Substitutions in a nanobody against a bacterial HicA family toxin

The target is a bacterial HicA family toxin from a type II toxin-antitoxin system.

Target sequence: MKRIDLLKAIEKMGCVLIRHGGRHDWYQNPKTKVSQPVPRHREIKEPLARHIIKLLGNPDDDESTSKPR

Starting nanobody sequence: QVQLVESGGGLVQPGGSLRLSCAASGFTSDNYYVNWYRQVPGQGLEWVTSIDDEGYSAYADSVKGRFTVSRDNPKSTVSLQMNSLKPEDTGVYYCMALDYDDDDEEHWGQGTQVTVSS

Folding the sequences together gives this model.
Amino acid sequence: MKRIDLLKAIEKMGCVLIRHGGRHDWYQNPKTKVSQPVPRHREIKEPLARHIIKLLGNPDDDESTSKPR
Amino acid sequence: QVQLVESGGGLVQPGGSLRLSCAASGFTSDNYYVNWYRQVPGQGLEWVTSIDDEGYSAYADSVKGRFTVSRDNPKSTVSLQMNSLKPEDTGVYYCMALDYDDDDEEHWGQGTQVTVSS
Repeated sequence: MKRIDLLKAIEKMGCVLIRHGGRHDWYQNPKTKVSQPVPRHREIKEPLARHIIKLLGNPDDDESTSKPR
Repeated sequence: QVQLVESGGGLVQPGGSLRLSCAASGFTSDNYYVNWYRQVPGQGLEWVTSIDDEGYSAYADSVKGRFTVSRDNPKSTVSLQMNSLKPEDTGVYYCMALDYDDDDEEHWGQGTQVTVSS
């Protein structure tokens, strides 16, 4: 996934940049207060991108499969 | 082959403290970040804290000021110090790691039980 597309997705969900770090930009969903680091790579590995989207998403909007059970 | 192993869970009284550890093995570098989750009875899986490869961390509001995550890269260990524990903190605590560069999957530990009860 392109980093720009990942950022568009989480910004569409209402997430905001809260820290411009050394290697990562930290984003937060202000409704849930969940925060995650987003690397500055042009390409984001799909498992990482899915994890960031899942974790920063609103719990009521998505059917989520809980892990690890 | 990446493995994560949690330890340090147990039974503690309200106001007590526990220190959880997540021992990571099989990563080729320190370029991974670690997440702590908990599964609290009556609720789904809840994010607790994350720590990146540089040691910067963030916390859920429910634990901020009471929990401290730290990282020892030479030992490949992430620790979660839990202070001022409440019954609401009861649950199974999982560490999960994602490699920023080379991983194609989430790596999960088996979980460690934390029970806060008088």

All structures and binding outcomes here are computed predictions, not measurements.

1. The first trial changes binder Tyr56 to Lys and Asp103 to Phe. In silico, affinity is on par with the parent sequence, meaning the best design so far, which is replaced only when a variant improves on it. In CDR2, Tyr56 rests against target Arg19 and Trp26, while lysine only grazes them. In CDR3, Phe103 gains a nonpolar contact with target Pro47, so a loss and a gain may cancel.

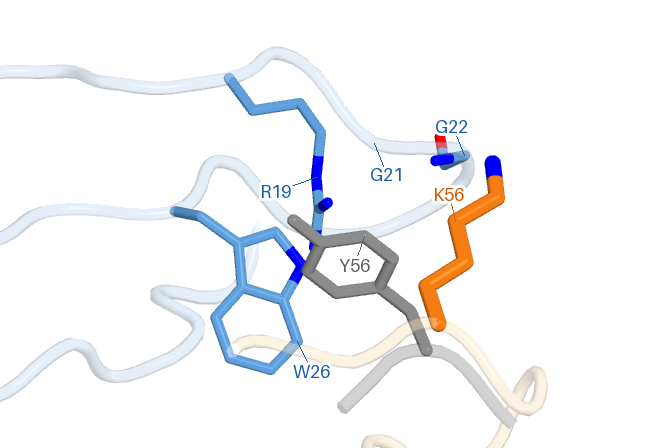
Tyr56 to Lys, with the old side chain gray, the new one orange, and target Arg19, Gly21, Gly22 and Trp26 blue. Throughout, dashed lines are the polar contacts of just the one model drawn; the description keeps to bonds found in a majority of the models.

2. Changing Tyr56 to Arg and Ala58 to Tyr is expected to weaken binding. Both original CDR2 residues lie against target Trp26. The variant cannot be placed reliably, so its contacts are unknown. Repulsion from target Arg19 or crowding by the larger residue at binder position 58 could contribute.

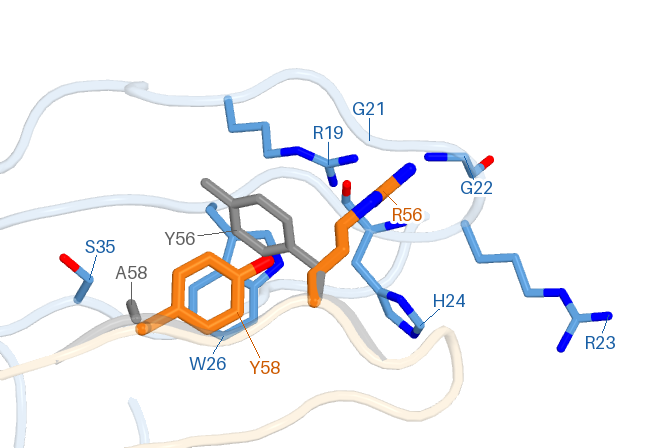
Ala58 to Tyr and Tyr56 to Arg, laid onto the parent's pose, with target Arg19, Arg23, His24, Trp26 and Ser35.

3. The variant with Ser50 to Trp and Glu54 to Asp loses predicted affinity. In the parent's CDR2, Ser50 touches target Trp26 and hydrogen bonds to Gln36, while binder Glu54 bonds to the backbone of target Arg23. No dependable pose emerges for the variant. Tryptophan may be too bulky for the serine's space, though the shorter reach of aspartate could also matter.

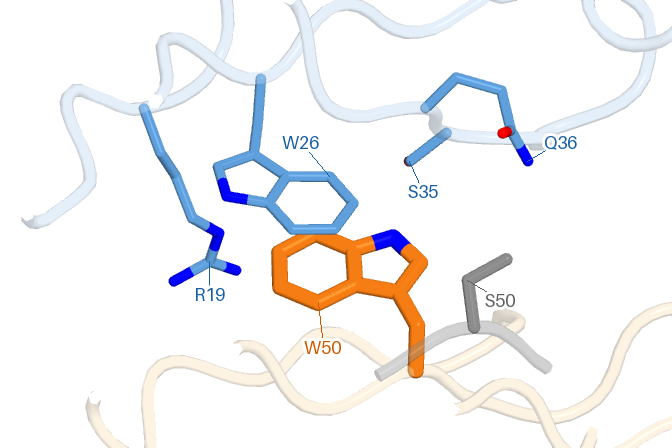
Ser50 to Trp, with target Arg19, Trp26, Ser35 and Gln36.

4. With Asp101 to Thr, computed affinity is level with the parent sequence. This CDR3 aspartate hydrogen bonds to target His41 and, through its backbone, to target Lys45. Threonine merely brushes His41, which suggests that these bonds add little net stability, as is common for polar groups that water can also satisfy.

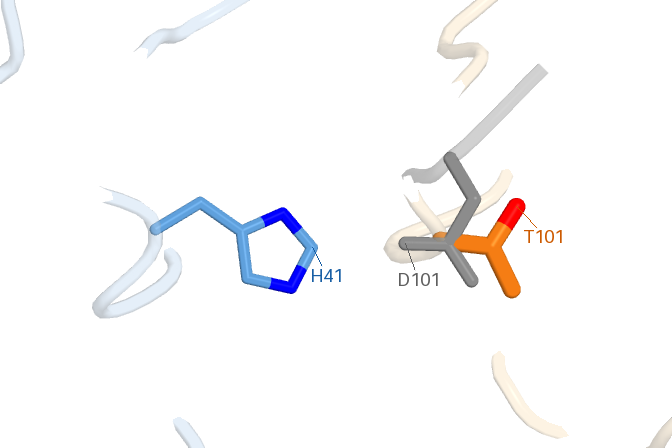
Asp101 to Thr, with target His41.

5. Changing Tyr33 to Asn and Asp104 to Ala is expected to leave binding as is. In CDR1, asparagine keeps the tyrosine's contacts with target Gln36 and Pro37 but gives up those with Leu48 and His51. Binder Ala104, replacing a scarcely engaged CDR3 aspartate, touches target Leu48 and bonds to His51 through its backbone. One loop may be making up for the other.

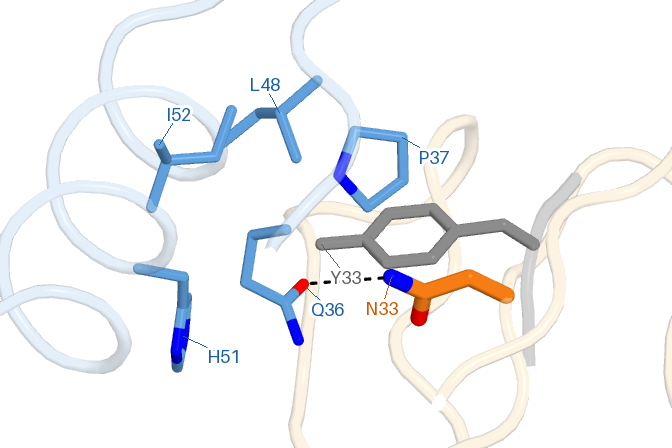
Tyr33 to Asn, with target Gln36, Pro37, Leu48, His51 and Ile52.

6. The variant with Glu54 to Tyr and Asp101 to Tyr keeps its predicted affinity. Tyr54 trades a bond to the backbone of target Arg23 for packing against target Gly22 and Arg23, and both new tyrosines hydrogen bond to that arginine. Binder Tyr101 leans on target His41 where aspartate bonded to it. The added contact may only offset the removal of acidic groups near basic target residues.

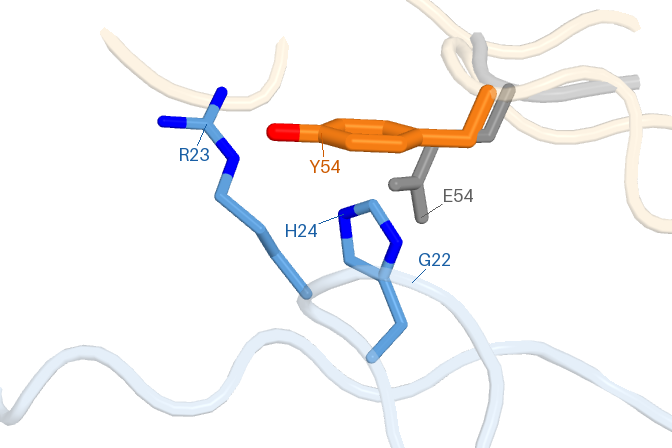
Glu54 to Tyr, with target Gly22, Arg23 and His24.

7. With Asp103 to Gln, affinity in silico is about that of the parent sequence. Aspartate only skims target Lys45 and Pro47, whereas the longer, neutral glutamine bonds to the Lys45 backbone and lies against Lys45 and Leu48. Binder Asp104 also gains a salt bridge to target Lys45. The contacts do not explain why no benefit follows.

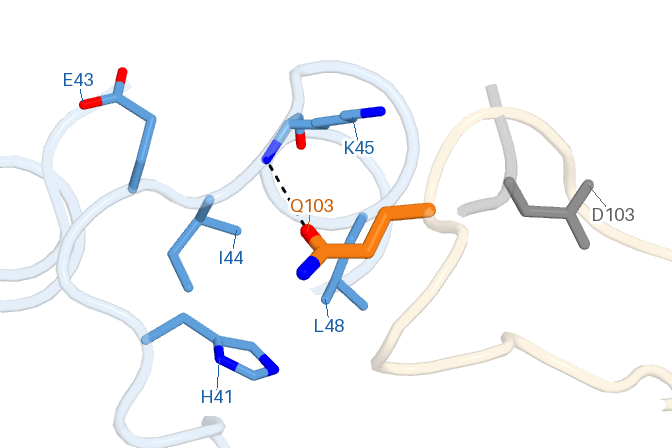
Asp103 to Gln, with target His41, Glu43, Ile44, Lys45 and Leu48.

8. Changing Asp102 to Tyr is expected to make little difference to binding. The aspartate has only a glancing contact with target Lys45, and tyrosine finds no lasting partner. This CDR3 position appears too peripheral for an aromatic ring to help.

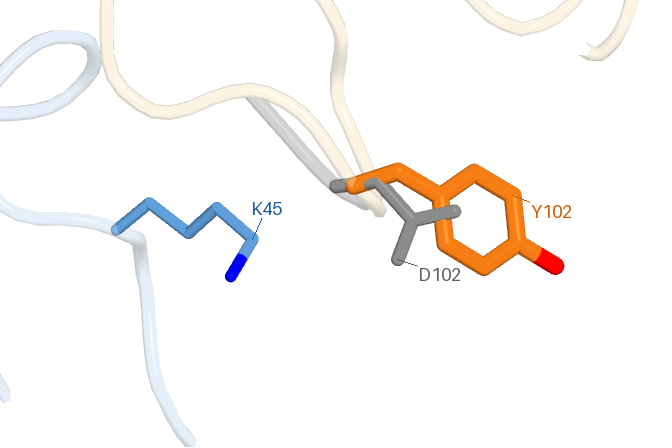
Asp102 to Tyr, with target Lys45.

9. The variant with Tyr33 to Val and Glu106 to Met gains predicted affinity and becomes the parent sequence. Valine gives up hydrogen bonds to target Gln36 and His51 and sits against His24 and Pro37. In CDR3, Met106 covers target Pro47, Leu48 and His51, a helical patch that glutamate hardly reached and that plausibly prefers a flexible, nonpolar side chain. The binder also shifts, bringing its Asp104 to target Pro39 and His41 and its Glu105 into a salt bridge with target Lys45. Neither substitution can take the credit alone.

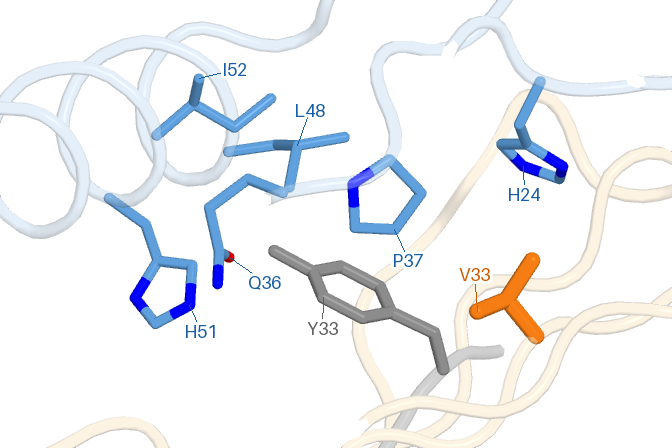
Tyr33 to Val, with target His24, Gln36, Pro37, Leu48 and His51.

10. Changing Asp52 to Phe and Asp102 to Ser is expected to weaken binding. In CDR2, phenylalanine still touches target Trp26 but cannot reproduce the aspartate's hydrogen bond, and binder Tyr56 loses its contact with that ring. Ser102 lets go of a faint contact with target Lys45. Since position 102 tolerates tyrosine in trial 8, the disturbance around Trp26 is the likelier cause.

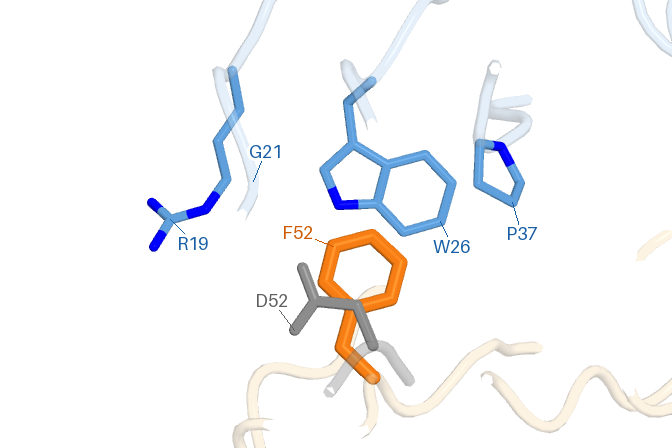
Asp52 to Phe, with target Arg19, Gly21, Trp26 and Pro37.

11. With Tyr56 to Phe, modelled affinity is on par with the parent sequence. Either ring lies against target Arg19 and Trp26. The substitution removes only the hydroxyl, so that group appears to contribute little in this pose.

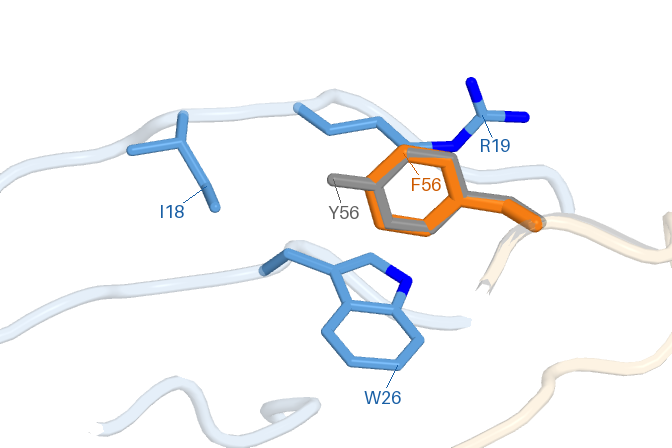
Tyr56 to Phe, with target Ile18, Arg19 and Trp26.

12. The variant with Asp52 to Arg and Glu105 to Leu loses a great deal of predicted affinity. It removes the carboxylates that hydrogen bond to target Trp26 and pair with target Lys45, respectively. Its placement is too uncertain to read new contacts. A long, positive side chain near target Arg19 is a plausible liability, but the effects of the substitutions cannot be separated.

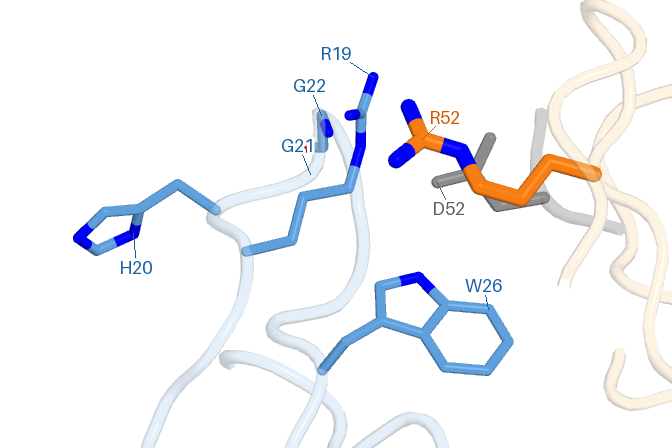
Asp52 to Arg, with target Arg19, His20, Gly21, Gly22 and Trp26.

13. With Ser50 to Ile and Asp103 to Tyr, computed affinity declines relative to the parent sequence. Isoleucine keeps the contact with target Trp26 and adds Pro37, while binder position 103 stays marginal. The binder moves, separating its Val33 from target His24 and its framework Tyr37 from target His51, although new polar contacts form elsewhere. Together with trial 3, this hints that position 50 accommodates bulk poorly.

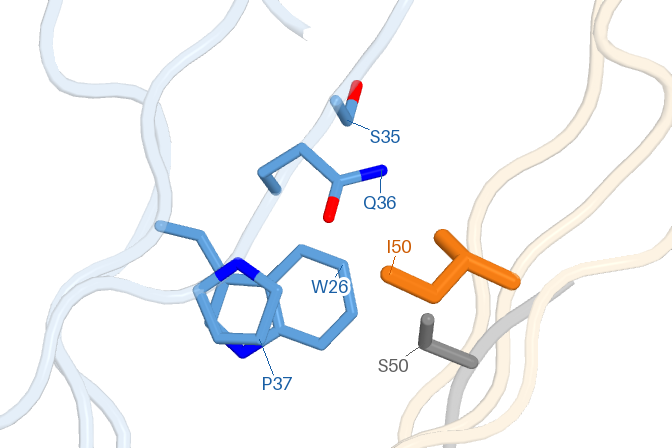
Ser50 to Ile, with target Trp26, Ser35, Gln36 and Pro37.

14. Changing Tyr100 to Gln and Met106 to Ile is expected to weaken binding. In CDR3, Tyr100 spreads across target Arg23, His24 and His41, whereas glutamine offers just a hydrogen bond to His24. The shorter, branched Ile106 keeps target His51 but no longer reaches Pro47 or Leu48. Both substitutions reduce packing, and either could account for the decline.

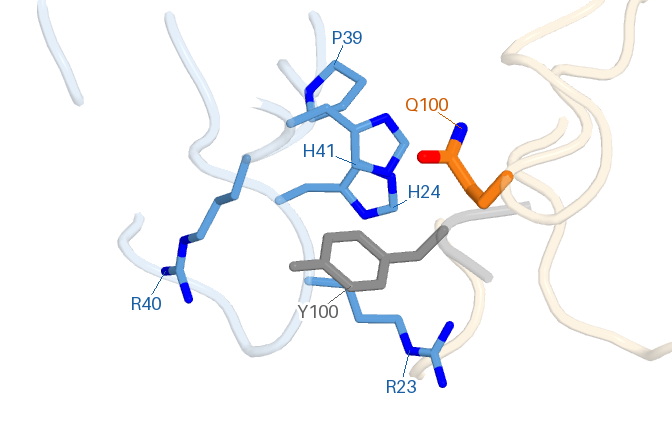
Tyr100 to Gln, with target Arg23, His24, Pro39, Arg40 and His41.

15. The Glu105 to Gln variant gains predicted affinity and is carried forward as the parent sequence. A salt bridge with target Lys45 becomes a neutral hydrogen bond, which alone would not explain a gain. One possibility is that the amide costs less to remove from water and eases repulsion within the binder's very acidic CDR3.

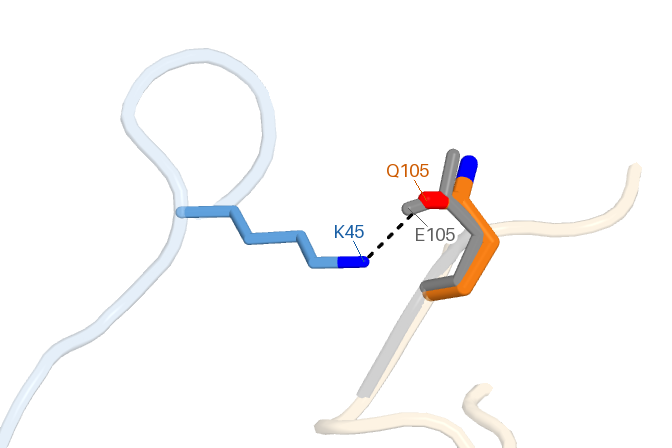
Glu105 to Gln, with target Lys45.

16. With Tyr56 to Ser and Asp104 to Tyr, affinity in silico improves greatly over the parent sequence, and both substitutions are kept. Serine stays against target Trp26 and hydrogen bonds to it and to Arg19, where tyrosine offered only packing. Binder position 104 leaves target His24, Pro39 and His41 to lay its new ring along Lys45 and Leu48, with its backbone bonded to His51. As the pose shifts, binder Asn35 bonds to target Gln36 and binder Ser50 to the backbone of target Ser35, while binder Tyr37 leaves the target helix. The gain may come from either substitution or from this broader reseating.

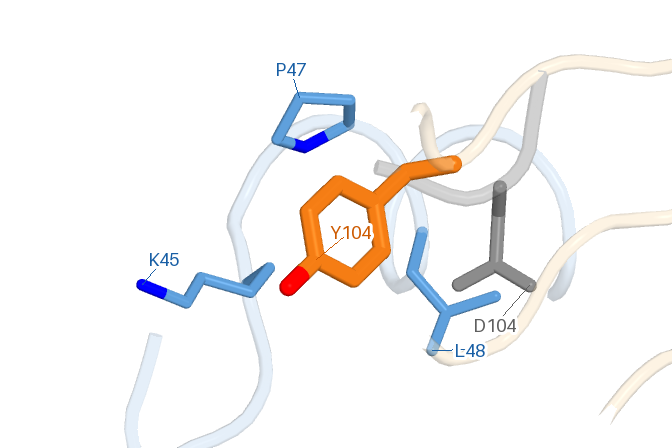
Asp104 to Tyr, with the old binder laid onto the new pose beside target Lys45, Pro47 and Leu48.

17. The Asn35 to Leu variant suffers a large loss of predicted affinity. Leucine is similar in size to this CDR1 asparagine but cannot hydrogen bond to target Gln36, and touches Pro37 instead. The binder shifts, and its Ser50 loses its bonds to target Ser35 and Gln36. A new bond from binder Tyr37 to Gln36 does not make up the loss, suggesting that Asn35 holds a wider polar network in register.

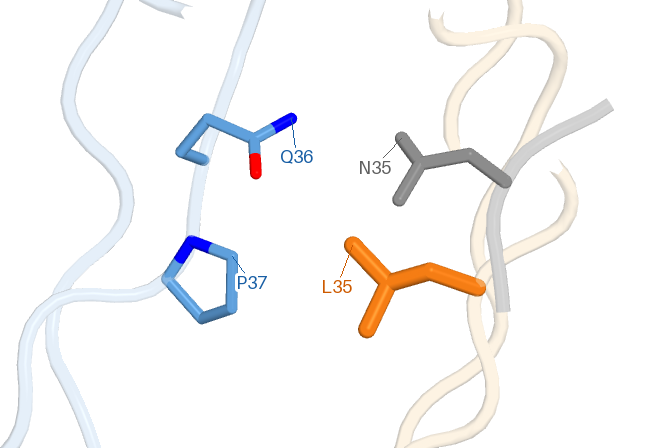
Asn35 to Leu, with target Gln36 and Pro37.

18. Changing Glu54 to Leu and Gln105 to Tyr is expected to weaken binding sharply. Leucine meets target Gly22 but drops the bond to the Arg23 backbone. Binder Gln105, which bonds to target His51 in the current parent, becomes a tyrosine with no stable partner. The pose changes, and the link from binder Asn35 to target Gln36 breaks. Lost hydrogen bonding at either substituted position could be responsible.

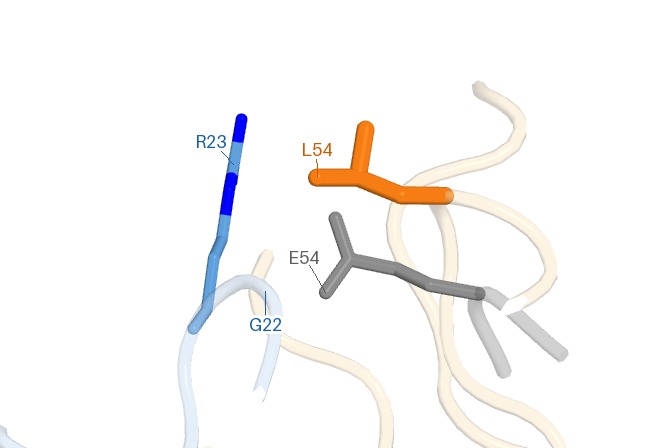
Glu54 to Leu, with target Gly22 and Arg23.

The best design overall comes from trial 16 and is predicted to bind far better than the start. It carries Tyr33 to Val, Tyr56 to Ser, Asp104 to Tyr, Glu105 to Gln and Glu106 to Met.

Final sequence: QVQLVESGGGLVQPGGSLRLSCAASGFTSDNYVVNWYRQVPGQGLEWVTSIDDEGSSAYADSVKGRFTVSRDNPKSTVSLQMNSLKPEDTGVYYCMALDYDDDYQMHWGQGTQVTVSS

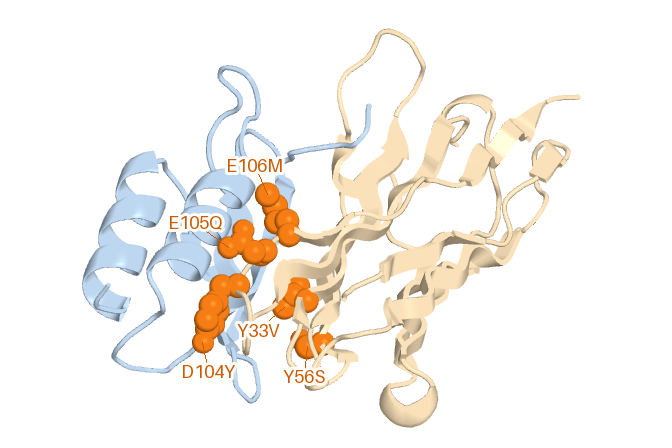
The final complex, with the target pale blue, the binder pale orange and side chains that differ from the start as orange spheres.

Against the target's strands, the predictions favor compact, polar side chains. Binder Asn35, bonded to target Gln36, has the clearest support. Binder Ser50, Asp52 and Ser56 surround target Trp26 and supply hydrogen bonds, with Ala58 alongside, although position 56 also accepts aromatic rings. Around them, binder Val33 meets target Pro37, framework Trp47 covers target Lys33 to Ser35, and the binder's Asp53, Glu54 and Asp61 complement target Arg23 and Lys33.

Toward the target's helix and nearby residues, the predictions favor a less acidic CDR3 with nonpolar and aromatic surface. Binder Leu98, Tyr100, Tyr104 and Met106 gather around target Leu48 and His51, though the evidence for the last three comes from paired substitutions. Neutral glutamine at position 105 is supported by a trial of its own.

The predictions argue against leucine at binder position 35 and, less directly, against bulk at 50 or 52, reduced packing at 100 and 106, and lost hydrogen bonds at 54 and 105. Substitutions tried at 101 to 103 bring no predicted gain, even when they add contacts.